The target is a DUF1659 domain-containing protein from Bacillaceae: MAMQIITDSRLQLVFEAGQDEDGEIITKKKSFNRVKTDATADQLYSVSQSLASLQAYPLLNVVRNDSFEVNEG

The starting binder is a nanobody, numbered sequentially along its chain: EVQLVESGGGLVQPGRSLTLSCAASGFTYIPVAMGWYRQAPGKQRELVAAILGDDLEYADSVKGRFTISRDNAKNSIYLQMNSLRPEDTALYYCAAIFPQLLGMYWGQGTQVTVSS

Modelled complex:
């Protein structure tokens, strides 16, 4: 029976970095690999707020991307 | 057992310079962010300068006077503080963020006092 095993979690922070000449929001993204794969949403949001506190742009979104290996089991 | 140790604080006259150092130990991960915060008596802790990935950030009150730098080989950051003013008086803390450890880690602080 095949199994999938989480092998990595990546945390992406999306910041509001101003507006372009047409008034559209410019975003700036920062990604951090090798986050603990068993982290809860609360833990990820807390560390994201800590990272956001090290810069001036407002935090718009926090995104988690997970990678899995799929094996025969 | 992550440890951050600040040094370089002291008593100086206005207009003088100091360099703060922060050495990180007790881990094998490279922090994704490091920075300096300060807290004056009766005030909230505020960001002074930080390195987030490749980006440098400074509080408006210190732009042009303070410079943050990093030596990854020594797991250390530095804060060069020029043209010091009495309002720069505070306990200066080093901080580091390790998403792999889900945490922000703090040193114990080094006192900077700017007084004539």
């Amino acid at each position: 029976m095949a199994m999938q095993i989480i092998t990595d979690s990546r945390l992406q922070l999306v910041f509001e970095a101003g507006q372009d000449e047409d008034g559209e929001i410019i975003t700036k993204k920062k990604s951090f690999n090798r986050v603990k794969t068993d982290a809860t949403a609360d833990q990820l949001y807390s560390v994201s707020q800590s990272l956001a506190s090290l810069q001036a742009y407002p935090l718009l979104n926090v995104v988690r991307n997970d990678s899995f290996e799929v094996n025969e089991g | 057992e992550v440890q951050l140790v600040e040094s370089g604080g002291g008593l100086v006259q206005p207009g003088r310079s100091l360099t703060l150092s922060c050495a990180a130990s007790g881990f094998t991960y490279i922090p994704v962010a490091m920075g300096w915060y300060r807290q004056a008596p009766g005030k909230q802790r505020e960001l002074v300068a930080a390195i987030l990935g490749d980006d440098l950030e400074y509080a408006d009150s210190v732009k042009g006077r303070f410079t943050i730098s990093r030596d990854n080989a020594k797991n250390s950051i530095y804060l060069q503080m020029n043209s010091l003013r009495p309002e720069d008086t505070a306990l200066y803390y080093c901080a580091a963020i390790f998403p792999q450890l889900l945490g922000m880690y703090w040193g114990q602080g080094t006192q900077v006092t700017v007084s004539s």

Every structure and every gain or loss in binding here is a computed prediction, unconfirmed by experiment.

We begin with Y29G in the binder's CDR1. The starting design, our baseline, cannot be placed reliably on the target, so the tyrosine's contacts are unknown. The variant ranks about the same and is set aside. Its placement is uncertain too.

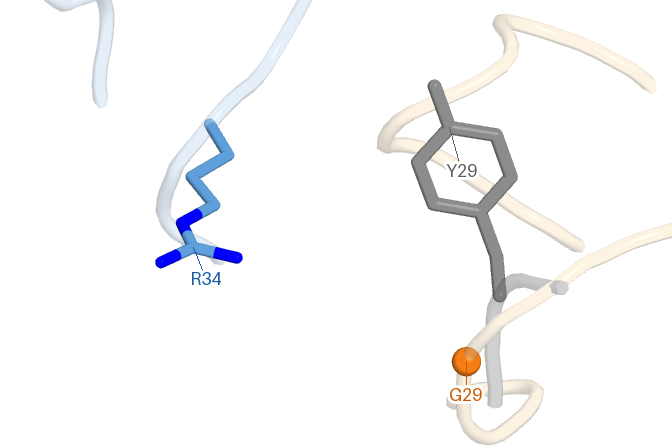
Y29G is shown with target R34, with the old side chain gray, the new one orange and target residues blue. In every panel, a dashed line is a polar contact in that particular model; the text goes by what most predictions agree on, which may be fewer bonds.

Next, A50L enlarges a CDR2 alanine whose partners are likewise unknown. This ranks lower, and alanine stays. Leucine may be too bulky here, but we have no dependable structure to check.

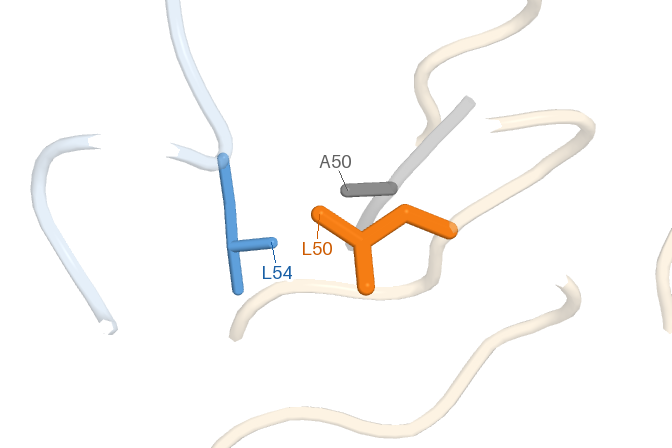
A50L is shown with target L54.

In CDR3, we pair Q100L with L102I, again without knowing what the old residues touch. The pair comes out behind in the prediction and is dropped. The complex remains unresolved, so contacts offer no explanation.

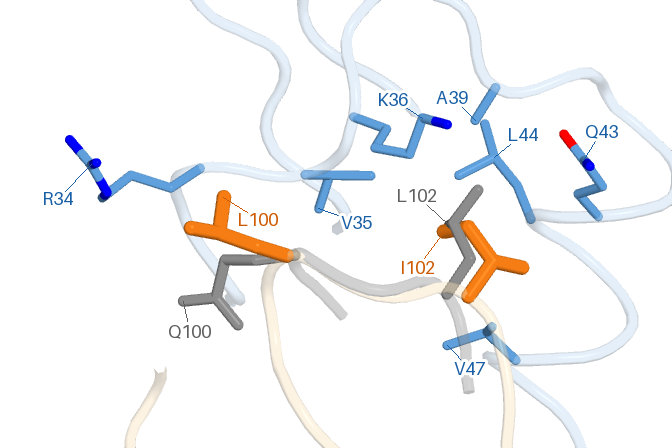
Q100L and L102I appear with target residues including R34, K36 and Q43.

M104K puts a positive charge in place of a CDR3 methionine with no established partner. The ranking hardly moves, so we retain methionine. The lysine is modelled against target S50, a contact that brings no evident advantage.

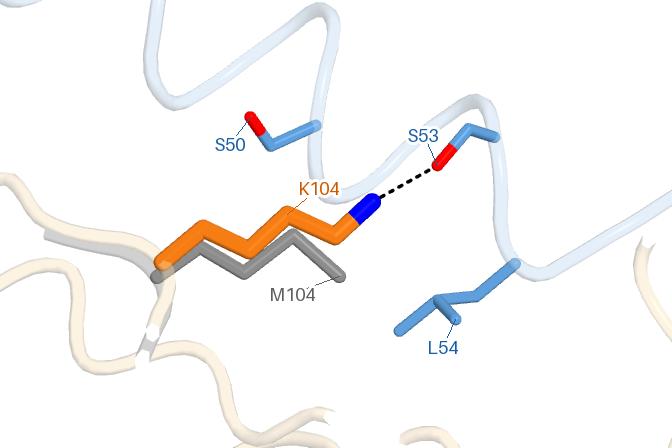
M104K is shown with target S50, S53 and L54.

Now consider P99L, at a CDR3 proline whose contacts are also undefined. This mutation is predicted to boost binding and gives us a new baseline. L99 nestles against target F32, V35 and V47, and its backbone hydrogen-bonds to that of target K36. Leucine probably helps by covering a hydrophobic patch and by supplying the backbone NH that proline lacks.

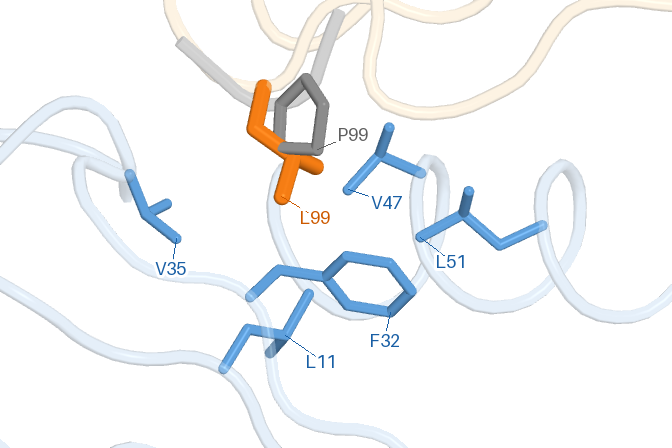
P99L appears with target L11, F32, V35, V47 and L51.

The next trial combines L52W and E57D in CDR2, where L52 rests on target K30 and F32, and E57 on target Q55. The result is a poorer predicted binder, and we keep neither mutation. W52 reaches further, adding target L13, F15, L51 and Q55 and a backbone hydrogen bond to K30, while D57 bonds to the backbone of target A56. However, binder L99 loses target V35. The large ring may displace CDR3, though we cannot separate the mutations' effects.

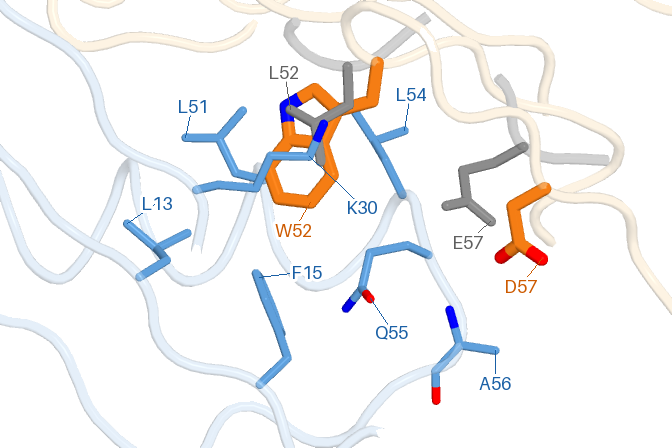
L52W and E57D appear with target residues including F15, K30, Q55 and A56.

We turn to A33G with E57N. In CDR1, A33 only grazes target L51 and L54, while E57 lies against target Q55. Together they rank higher, and both enter the baseline. G33 just brushes target L54, and N57 keeps the Q55 contact. With so little changed, the cause is unclear: less bulk beside the target helix or the loss of a negative charge could contribute.

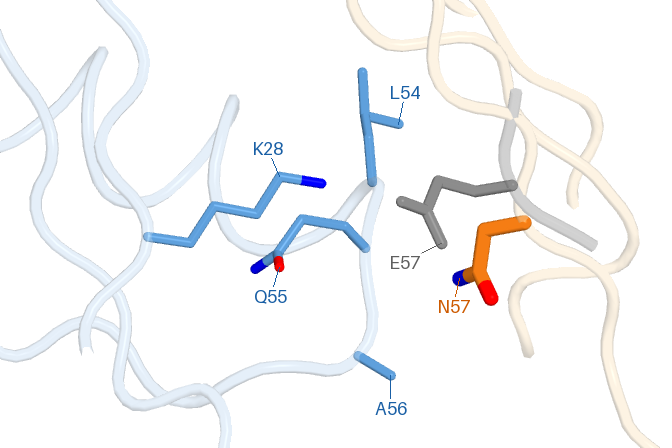
E57N is shown with target K28, L54, Q55 and A56.

G33M then puts a long side chain where glycine skims target L54. It is predicted to destabilize the complex greatly, so glycine stays. M33 presses against L54, and binder L99 regains a backbone bond to target K36 that the baseline lacks. But binder Y37 loses target S53 and L54, and binder N57 loses target Q55. Methionine seems to wedge its neighbours away from the helix.

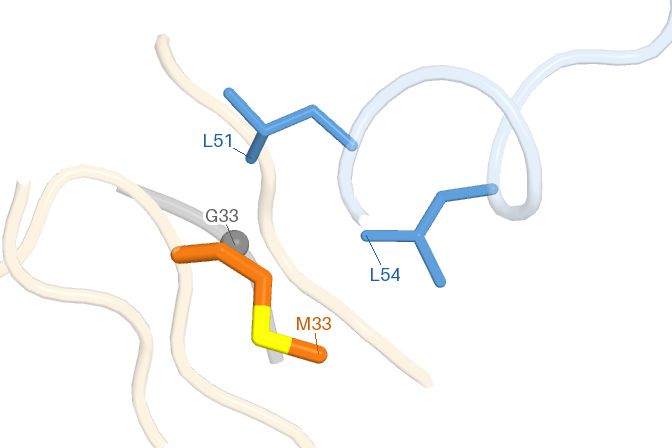
G33M is shown with target L51 and L54.

One position earlier, V32P replaces a valine that leans on target F32. Proline comes out ahead in the prediction and is carried forward. It touches target L51 as well as F32. Binder Y29 and Q100 now reach target R34, and binder L99 recovers its backbone bond, although binder Y37 loses its bond to target S53 and binder M104 leaves target S50. The rigid ring may hold CDR1 in a shape that fits.

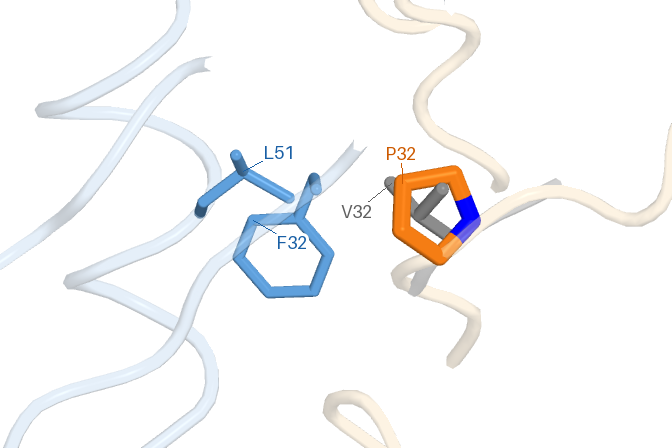
V32P is shown with target F32 and L51.

Now we try L52T with Q100R. Binder L52 contacts target K30, F32, L51 and Q55, while Q100 lies along target R34 and hydrogen-bonds to its backbone. This variant ranks far lower and is discarded. T52 gains hydrogen bonds to target K30 and Q55 but gives up L51, and R100 still touches target R34 without the bond. Polar contacts may be a poor trade for hydrophobic packing, or arginine may be repelled by the target's positive R34 and K36.

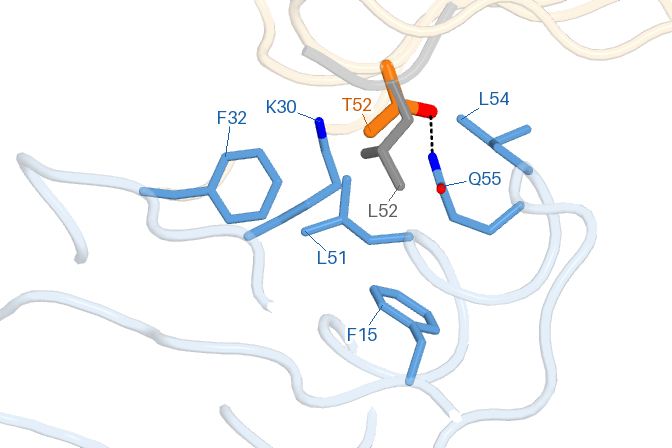
L52T appears with target residues including K30, F32, L51 and Q55.

G33P revisits the glycine, which now lightly contacts target L51 and L54. Proline is predicted to diminish binding, leaving the baseline unchanged. P33 settles against target L51, but binder P32 and L52 both lose that residue, and P32 also loses target F32. Despite new hydrogen bonds elsewhere, bulk at binder position 33 again appears to cost its neighbours their contacts.

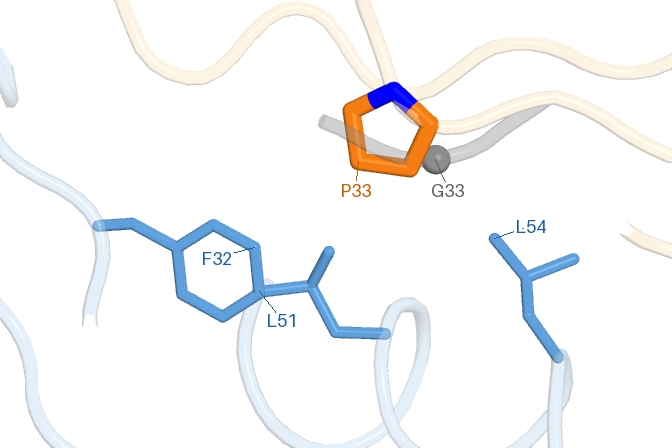
G33P is shown with target F32, L51 and L54.

I97V shortens a CDR3 residue lying across S50, L51 and L54 of the target helix. The prediction is essentially level, and isoleucine remains. Valine loses target L54, while binder M104 picks up target S50. A slightly smaller hydrophobic side chain apparently covers enough of the helix.

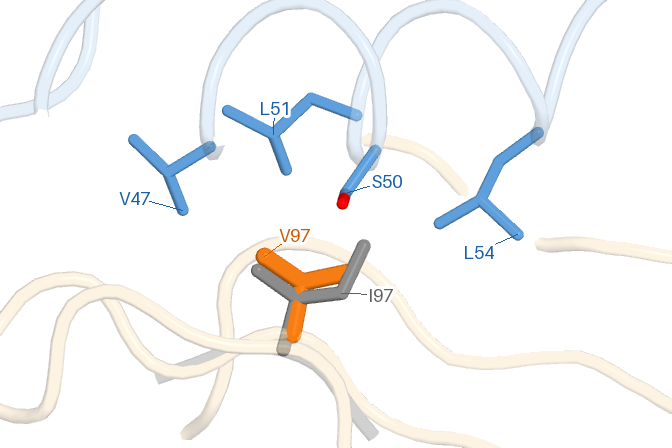
I97V appears with target V47, S50, L51 and L54.

In CDR2, we combine G53L and D55E. G53 has only glancing contact with target K30 and F32, and D55 forms salt bridges with target K28 and K30. Predicted binding is much the same, so neither is adopted. L53 sits more fully on that target pair and E55 preserves both bridges, suggesting that charge matters more than length. Binder L52 gains target L54 while binder P32 loses target L51, so the packing changes may cancel.

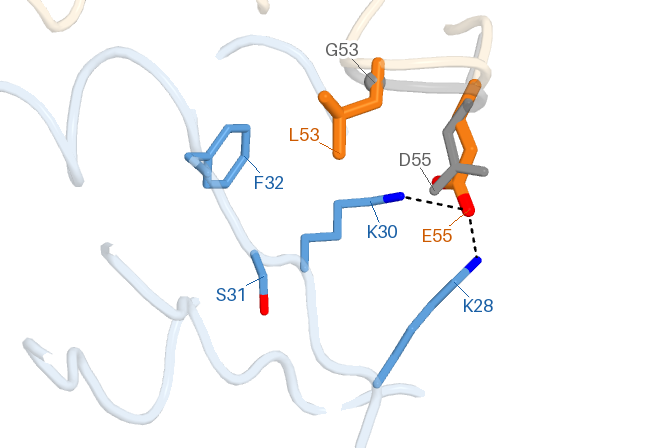
G53L and D55E appear with target K28, K30, S31 and F32.

F98S and Q100Y come together in CDR3. F98 has no consistent partner, whereas Q100 touches target R34 and bonds to its backbone. The pair is predicted to stabilize the complex and joins the baseline. S98 grazes target V47, Y100 lies against target K36, and binder L99 adds target L11 and L51, though binder P32 and L52 lose target L51 and Q55, respectively. The loop may be seating L99 more deeply, but neither mutation can take the credit alone.

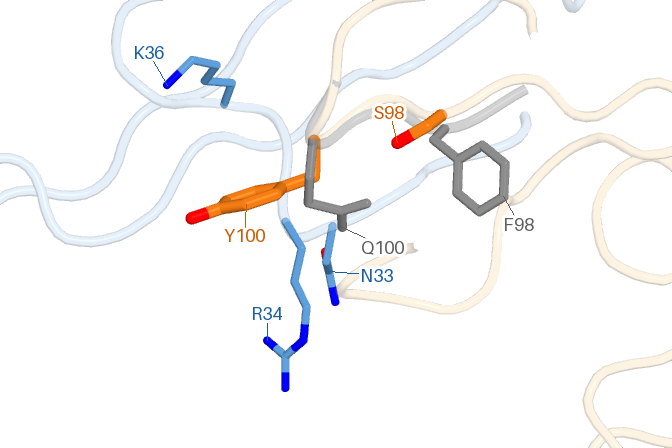
F98S and Q100Y appear with target N33, R34 and K36.

I51H changes a CDR2 isoleucine that scarcely reaches target L54. The variant ties with the baseline, which we keep. Histidine makes the same marginal contact, probably too slight to matter.

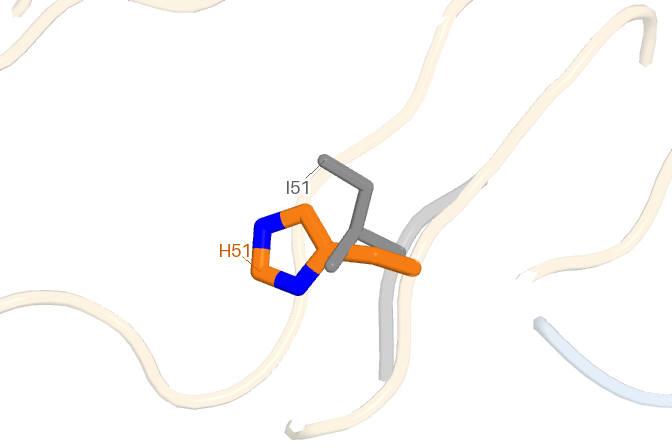
I51H is shown with no target residue close enough to draw.

I51R swaps that same isoleucine, at the fringe of target L54, for a long, charged residue. The ranking again holds steady, and isoleucine stays. Arginine also just skirts L54, suggesting that this side chain contributes little to the interface.

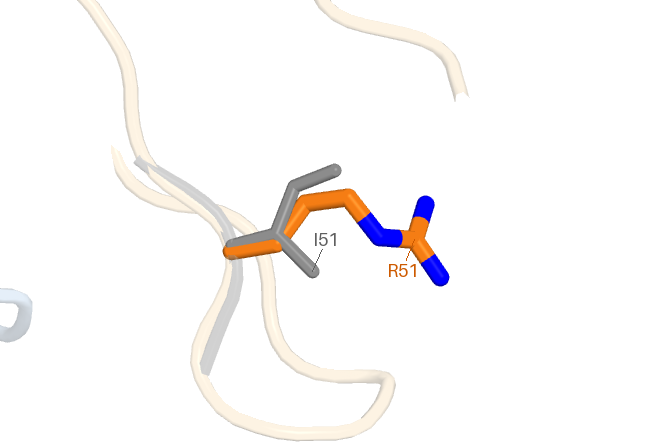
I51R is shown without target residues, as none lies near enough.

The best design overall carries V32P, A33G, E57N, F98S, P99L and Q100Y, and is a far better predicted binder than the start, with a confidently modelled interface: EVQLVESGGGLVQPGRSLTLSCAASGFTYIPPGMGWYRQAPGKQRELVAAILGDDLNYADSVKGRFTISRDNAKNSIYLQMNSLRPEDTALYYCAAISLYLLGMYWGQGTQVTVSS

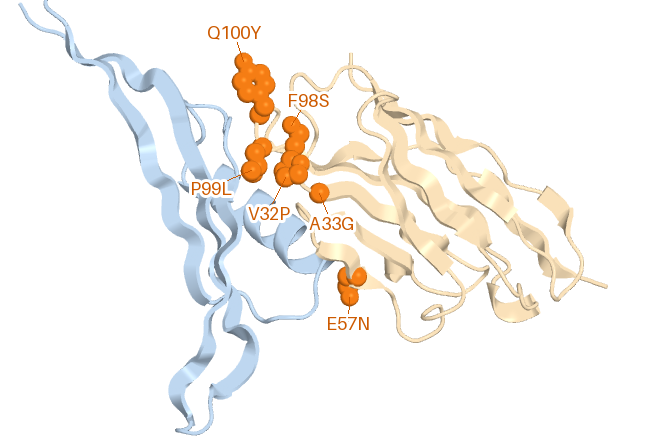
The whole final complex shows the target in pale blue and the binder in pale orange, with side chains that differ from the start as orange spheres.

So what does this target want? The predictions favor a hydrophobic centre: binder L99 among target L11, F32, V35, V47 and L51, with its backbone bonded to target K36. Around it, binder I97 covers the helix, where valine also serves. Binder L52 spans target F15, K30, F32 and L51, rigid binder P32 meets target F32, and binder L47 and A50 flank target L54.

At the edges, they favor an acidic residue at binder position 55 facing target K28 and K30, and binder N57 bonded to the backbone of target L54. Binder Y29 and Y100 lie along target R34 and K36, and binder L102 reaches target K36, A39 and Q43. Binder position 51 is tolerant.

The predictions argue against bulk at binder position 33 and probably 50 and, on the evidence of paired mutations only, against tryptophan or threonine at 52 and leucine or arginine at 100. Above all, they disfavor side chains that gain contacts for themselves by costing their neighbours theirs.